# A nanobody against the glycine cleavage system H protein

The starting design was a 114-residue nanobody that lay with its CDR2 loop along a strand of its target, a eukaryotic glycine cleavage system H protein. All structures and effects described here came from a structure prediction model, so they may not match real binding.

Target sequence: MQCEDEITIGISSYAQENLGDVVYVSLPQVGDTVKEKDVIGEVESVKATSNVYSPVDGTVSAVNENLKDEPGLVNQSPEEKGWLIKVKCSEIPKGLMDEAAYKKFLE

Starting nanobody: QVQLVESGGGLVQVGGSLRLSCVVSGSGSSLLNVGWYRQAPGKRREMVADIHGGSLLIYAGSVKGRFTISRDNAKKTSYLQMNNVKPEDTGVYYCRLYYGGDYWGQGTQVTVSS

Co-folded model of the target and the binder:
Amino acid sequence: MQCEDEITIGISSYAQENLGDVVYVSLPQVGDTVKEKDVIGEVESVKATSNVYSPVDGTVSAVNENLKDEPGLVNQSPEEKGWLIKVKCSEIPKGLMDEAAYKKFLE
Amino acid sequence: QVQLVESGGGLVQVGGSLRLSCVVSGSGSSLLNVGWYRQAPGKRREMVADIHGGSLLIYAGSVKGRFTISRDNAKKTSYLQMNNVKPEDTGVYYCRLYYGGDYWGQGTQVTVSS
Repeated sequence: MQCEDEITIGISSYAQENLGDVVYVSLPQVGDTVKEKDVIGEVESVKATSNVYSPVDGTVSAVNENLKDEPGLVNQSPEEKGWLIKVKCSEIPKGLMDEAAYKKFLE
Repeated sequence: QVQLVESGGGLVQVGGSLRLSCVVSGSGSSLLNVGWYRQAPGKRREMVADIHGGSLLIYAGSVKGRFTISRDNAKKTSYLQMNNVKPEDTGVYYCRLYYGGDYWGQGTQVTVSS
């Protein structure tokens, strides 16, 4: 099963509430190749800095340039204006890798 | 064992709205990685929306701004809110859970009529 379209990646409303007020967002460059679990950016809030990990393999097709000037859009409009990147993905998400716990669950 | 049951499909007119539900049951199940996929006749199954690790939202470009994925952890239910539906949204919609295994529901048919 393959991902054949451009996808839009953002932070859930739950995640932005836990982060607090976002003051800075670092994003990749258009054209970057990413793999699942690569660090593709950072979100800095008044509380902490958190890495953003790619959920998929693919190529970055767009980044939200508005977040350079208005990082608070991540808080104010996480579902609409606060998106982070768009990716031309090659495969659907495979999951978080805790290999030991994952294997034990499958046993 | 983990089981996923989709509901809420049916006939909807172009421009209308429909909400799909996916109830997850089974010991040890978690909505950490939950998604919605669809398959139109003659096409491959495609990702529609996904919650990855509880913190990232992923939307296919064709549905961004029209569909919203959500979850209610207490009810072990994921929702797909479909607004402003188009004929190309017609297909069988599948719920997927992919943490501690890769699980799929049986699907619910959505048909968009003009």

Numbering runs sequentially along each chain, without an antibody scheme. The binder's Ser55, Leu57, Tyr59 and Gly61 paired backbone to backbone with the target's Ser12, Gly10, Thr8 and Glu6, respectively. CDR3 rested on the target's Pro93 to Gly95, and framework residues met its N-terminus. Each variant was made from, and compared with, the best design so far, called the parent.

## CDR2 and the target's strand

The L56V mutation was predicted to compromise affinity severely. The binder's Leu56 had packed against the target's Ile9 and Pro55, whereas the valine variant could not be placed reliably. Valine is shorter and branches next to the backbone, so it probably fitted this hydrophobic spot poorly.

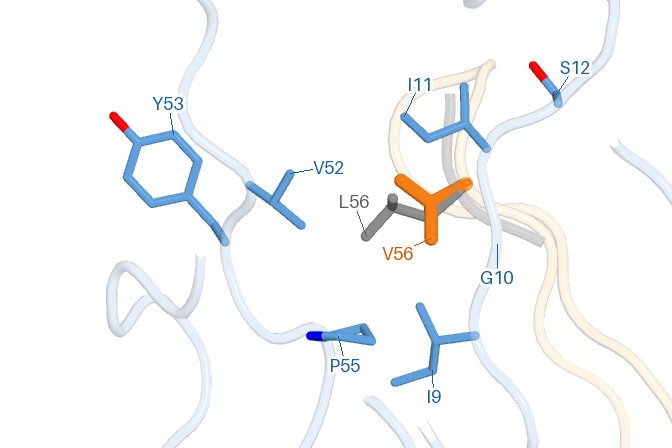
L56V laid onto the parent's pose near the target's Ile9 and Pro55, with the old side chain gray, the new one orange and target residues blue. Each close-up shows one of several predicted models, with close polar atoms joined by dashes; the text follows the consensus of the predictions, so the two can differ.

With N33Y and I58L, the binder was expected to bind more avidly. In CDR1, Asn33 had only grazed the target's Gly95, and Tyr33 made no lasting contact. Leu58 kept isoleucine's packing against the target's Ile7 and Pro55. The pose shifted, bringing the binder's Arg44 and Arg45 to the target's Leu106 and Phe105. Neither mutation could be credited alone, and both were carried forward.

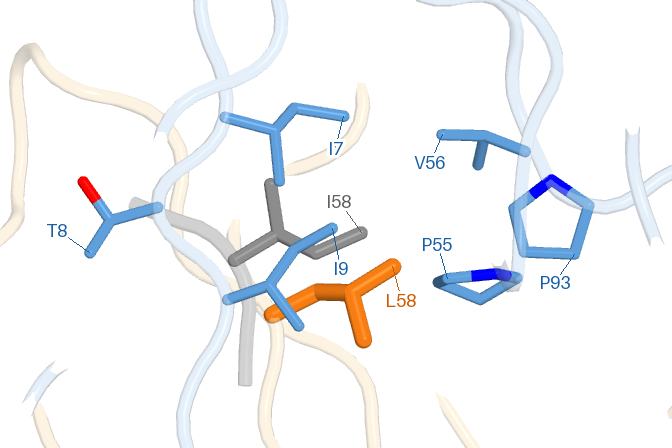
I58L beside the target's Ile7, Ile9 and Pro55.

When G54I was made, predicted binding was much poorer. The backbone of the binder's Gly54 had hydrogen-bonded to the target's Ser12, and with isoleucine no dependable pose emerged. Glycine needs little room and permits unusual backbone angles, either of which may have mattered here.

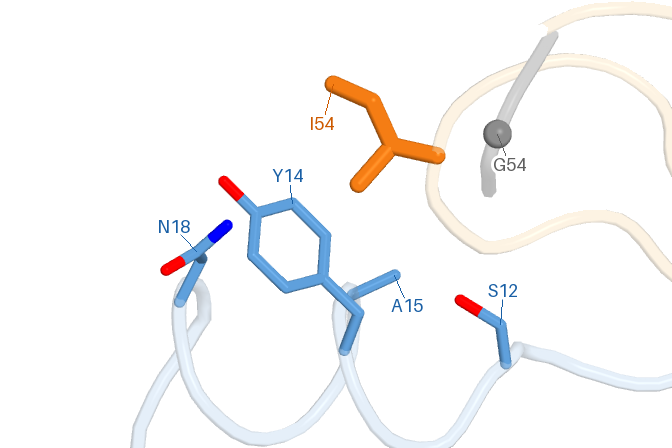
G54I laid onto the parent's pose near the target's Ser12, Tyr14 and Ala15.

The H52Y mutation boosted computed affinity. The binder's His52 had packed only on the target's Pro55. Tyrosine kept that contact, added the target's Pro93 and Glu36, and hydrogen-bonded to the glutamate. A larger ring with a polar tip seemed well suited to two prolines beside an acid. This variant became the parent.

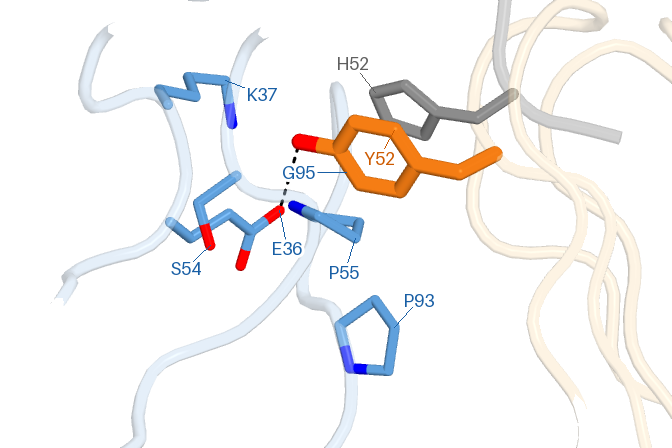
H52Y among the target's Glu36, Pro55 and Pro93.

With L56Y, the binder was predicted to bind far less avidly. Tyr56 traded leucine's contacts for the target's Ile11 and Phe105 and a hydrogen bond to the Tyr53 backbone. Meanwhile, the binder's Tyr59 lost its hydrogen bond to the target's Glu79. The ring was probably too large for the space leucine had filled.

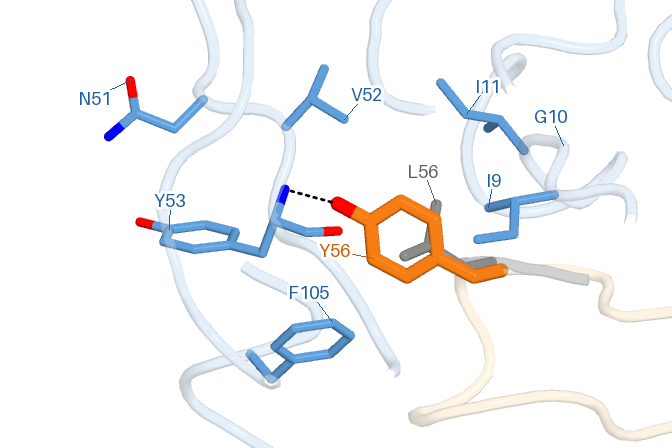
L56Y near the target's Ile9, Ile11, Tyr53 and Phe105.

Once Y59P was introduced, expected binding was much weaker. The binder's Tyr59 had paired with the backbone of the target's Thr8 and hydrogen-bonded to Glu79, but the proline variant had no convincing pose. Proline lacks both a backbone NH and a hydroxyl, so it plausibly disrupted both interactions.

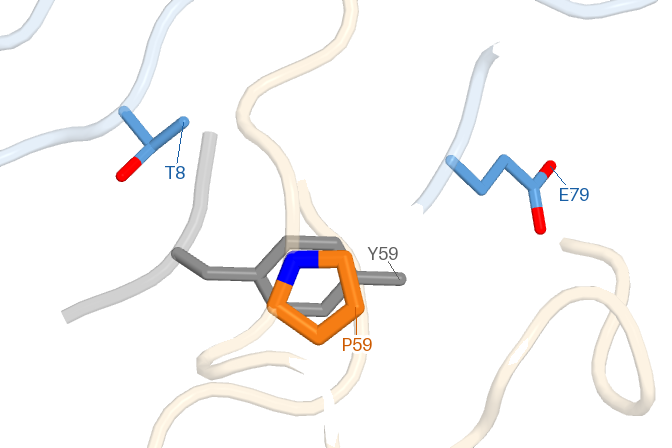
Y59P beside the target's Thr8 and Glu79.

## CDR2 and its neighboring loops

Together, Y52H and S55T lowered predicted affinity. Back at histidine, binder position 52 lost the target's Glu36 and Pro93. Thr55 preserved serine's backbone pairing and added a contact with the target's Ala15. The reversion was the likelier cause, given the earlier gain from tyrosine alone.

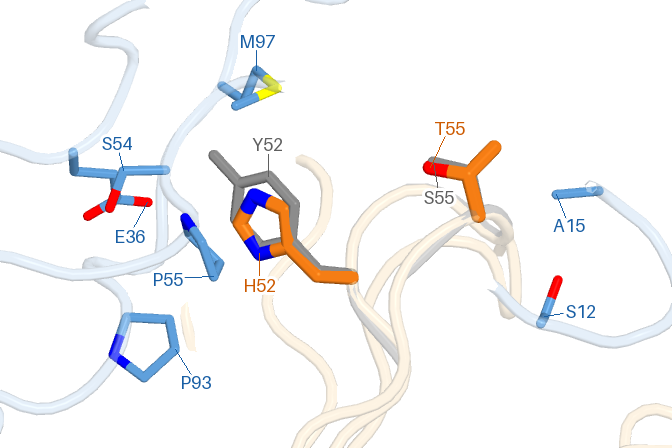
Y52H and S55T with the target's Ser12, Ala15, Glu36, Pro55 and Pro93.

With S29L and L58I, the modelled binder held the target far less avidly. Binder position 29 made no consistent contact before or after. Ile58 touched the target's Ile7, Ile9 and Pro55, but the binder's Met47 and Tyr52 lost the target's Pro93, and Tyr59 lost its bond to Glu79. Branching at position 58 may have altered the seating, although S29L could not be excluded.

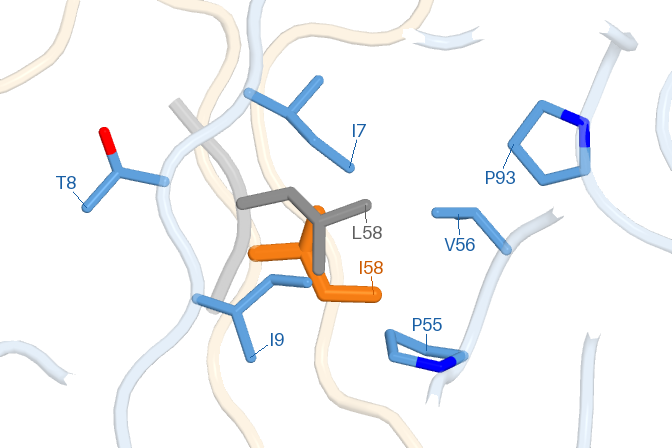
L58I against the target's Ile7, Ile9 and Pro55.

When Y59N and Y99L were combined, predicted binding was much poorer. The binder's Asn59 merely brushed the target's Glu6 to Thr8, without tyrosine's backbone pairing or bond to Glu79. In CDR3, Leu99 gave up tyrosine's packing on the target's Leu96, and the pose shifted. Either loss could have been responsible.

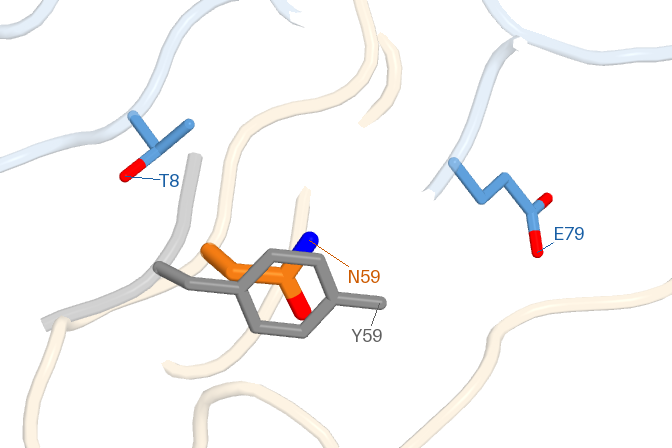
Y59N near the target's Thr8 and Glu79.

The Y33F and Y59E mutations sharply reduced computed affinity, leaving no trustworthy pose. In the parent, the binder's Tyr33 had packed on the target's Gly95 and Leu96. Phenylalanine removed its hydroxyl, while Glu59 would have put a negative charge near the target's Glu79. Repulsion was a plausible cause, but the two effects were not separated.

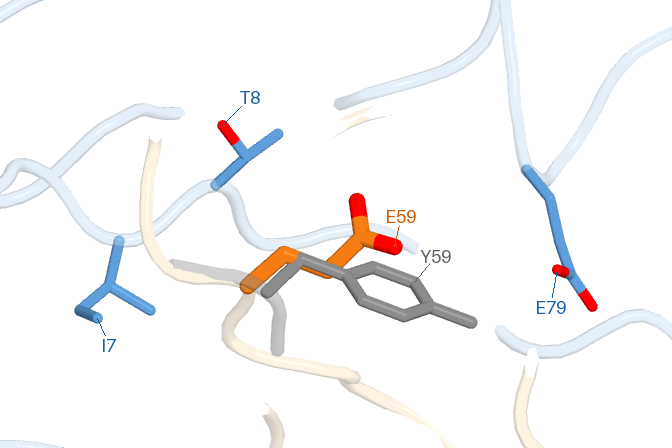
Y59E laid onto the parent's pose near the target's Thr8 and Glu79.

With Y33D and Y52A, the binder was expected to bind far less avidly. Asp33 only skimmed the target's Leu96 and Met97. Ala52 lost Glu36, Pro55 and Pro93 on the target, touching Leu96 instead as the pose moved. Removing both rings probably left too little to cover this surface.

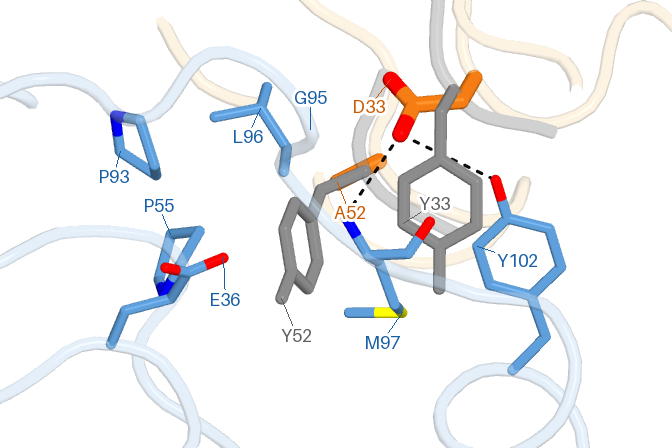
Y52A and Y33D near the target's Glu36, Pro55, Pro93 and Leu96.

After L56I, predicted binding was much weaker. The binder's Ile56 kept the target's Pro55 but lost Ile9, and nearby Gly54 lost its hydrogen bond to the target's Ser12. Since leucine and isoleucine are isomers, this suggested that the site was sensitive to shape as well as size.

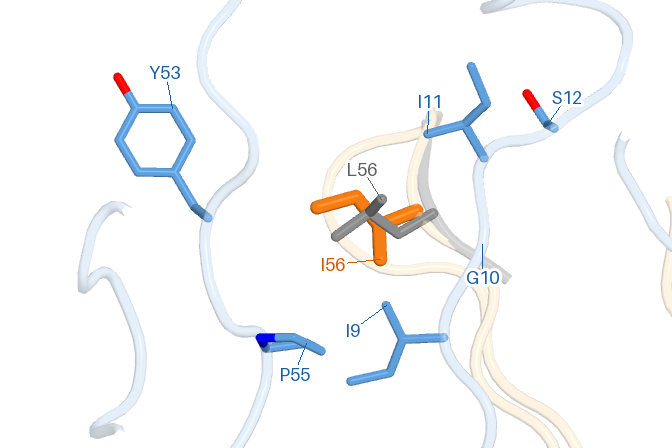
L56I beside the target's Ile9, Ser12 and Pro55.

## CDR2 between the target's helices and strand

The S55V and G100I mutations boosted predicted affinity. The binder's Val55 kept the backbone pairing with the target's Ser12, added another hydrogen bond to it, and packed against Ala15, Tyr102, Phe105 and Leu106 in the target's helices. In CDR3, Ile100 made no lasting contact, losing glycine's backbone bond with the target's Leu96. Valine's hydrophobic packing was the more visible explanation, though it was never tested alone. Both mutations were kept.

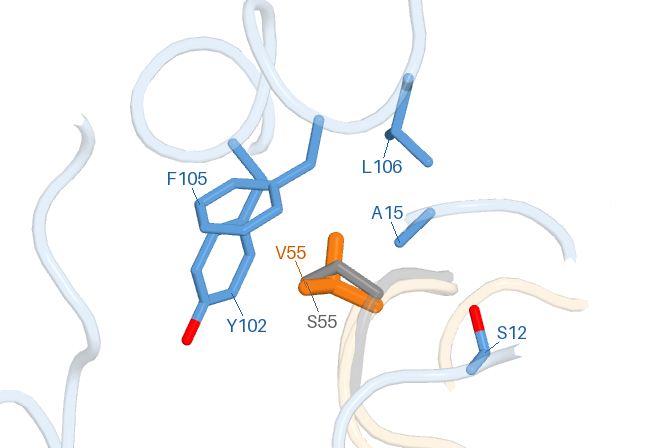
S55V among the target's Ser12, Ala15, Tyr102, Phe105 and Leu106.

With L58F, the binder was predicted to bind far less avidly. Its Leu58 had nestled against the target's Ile7, Ile9 and Pro55, and the phenylalanine variant could not be positioned with confidence. The rigid ring may have been too bulky to sit there without disturbing its neighbors.

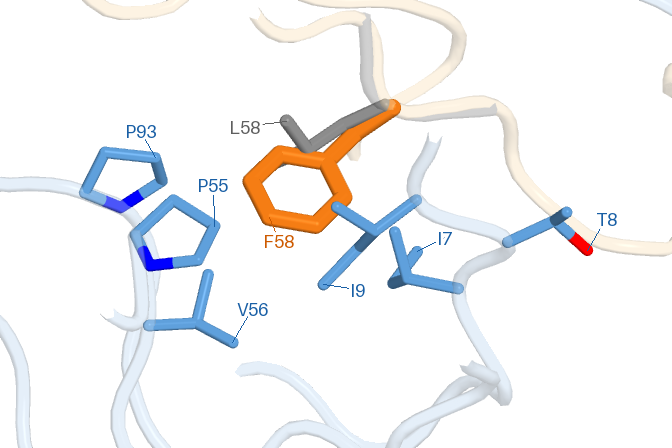
L58F laid onto the parent's pose near the target's Ile7, Ile9 and Pro55.

When V55I accompanied L58F, expected binding was much poorer than the parent's. The binder's Phe58 extended to the target's Val56 and Pro93, but its Met47 lost the target's Ile7. Ile55 retained Ser12 and Ala15 on the target while losing Tyr102, Phe105 and Leu106. Because L58F alone had already been costly, this said little about isoleucine itself.

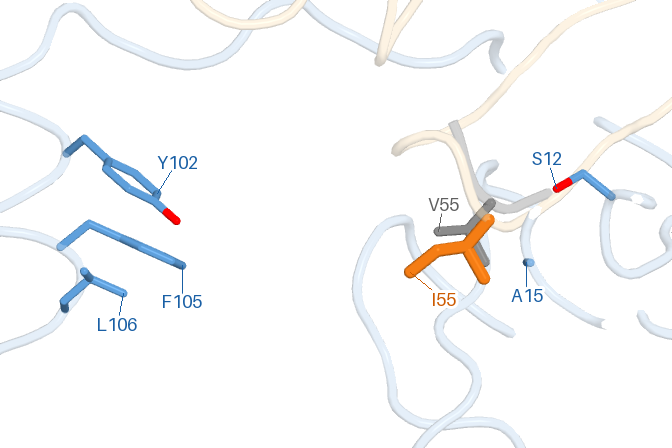
V55I near the target's Ala15, Tyr102, Phe105 and Leu106.

## CDR1 and CDR3 around the target's Gly95

The Y33N and Y98R mutations severely compromised computed affinity. The binder's Tyr33 had packed on the target's Gly95 and hydrogen-bonded to the Met97 backbone, whereas Asn33 touched Met97 and bonded to Glu99. Arg98 gave up tyrosine's packing on the target's Lys94 and Gly95, gaining a salt bridge with Glu36 and a bond to the Gly95 backbone. The binder's Arg44 lost its salt bridge with the target's Glu4. The new polar contacts apparently could not make up for these losses.

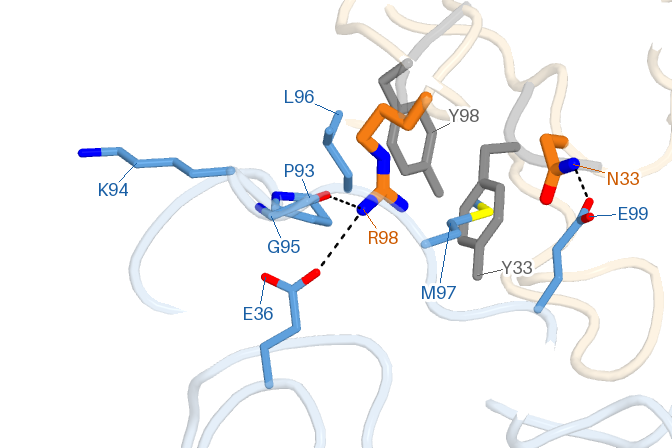
Y98R and Y33N near the target's Glu36, Gly95, Met97 and Glu99.

With Y33L, the binder was expected to bind far less avidly, and no reliable pose was found. Leucine offered neither a flat ring to lay on the target's Gly95 nor a hydroxyl to reach the Met97 backbone. This single change suggested that the binder had come to depend on Tyr33.

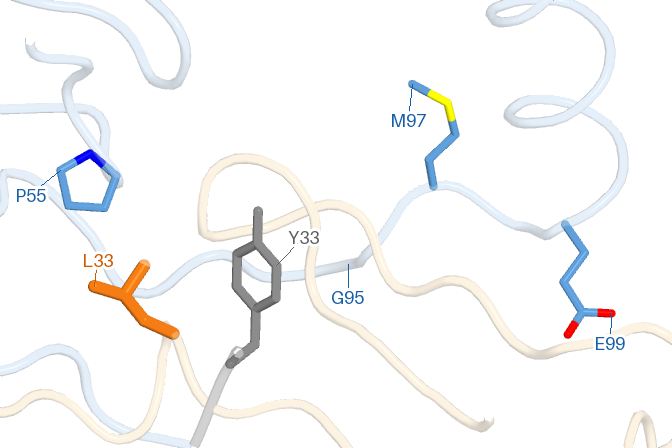
Y33L near the target's Gly95, Met97 and Glu99.

## The interface as a whole

The best design carried N33Y, H52Y, S55V, I58L and G100I. It was predicted to bind far better than the start, with a confidently modelled interface.

Final nanobody: QVQLVESGGGLVQVGGSLRLSCVVSGSGSSLLYVGWYRQAPGKRREMVADIYGGVLLLYAGSVKGRFTISRDNAKKTSYLQMNNVKPEDTGVYYCRLYYIGDYWGQGTQVTVSS

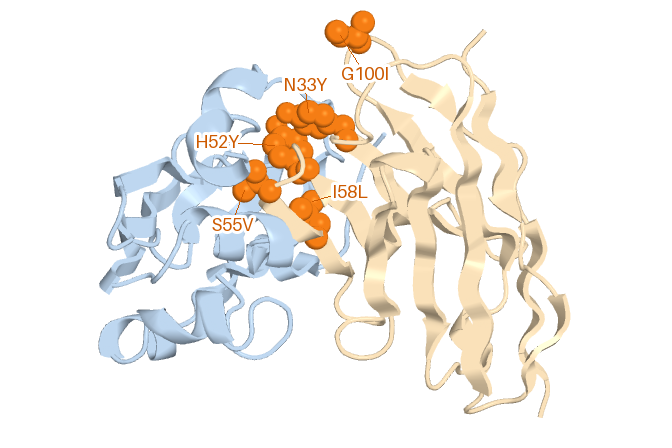
The final complex, with the target pale blue, the binder pale orange and side chains that differ from the start as orange spheres.

The predictions favored a binder whose CDR2 paired with the target's backbone from Glu6 to Ser12, with glycine at binder position 54 and leucines at 56 and 58 against the target's Ile7, Ile9 and Pro55. They favored tyrosines at binder position 52 for the target's Glu36 and prolines, at 59 for Glu79, and at 33 for Gly95 and Met97. Less firmly, since the evidence came from paired mutations, they favored valine at 55 against the target's helices and tyrosines at 98 and 99 beside its Gly95 loop.

They argued against bulk at binder position 54, proline at 59, aromatic rings at 56 or 58, β-branched residues at 56 and perhaps 58, and exchanging the contacting tyrosines for smaller or charged side chains.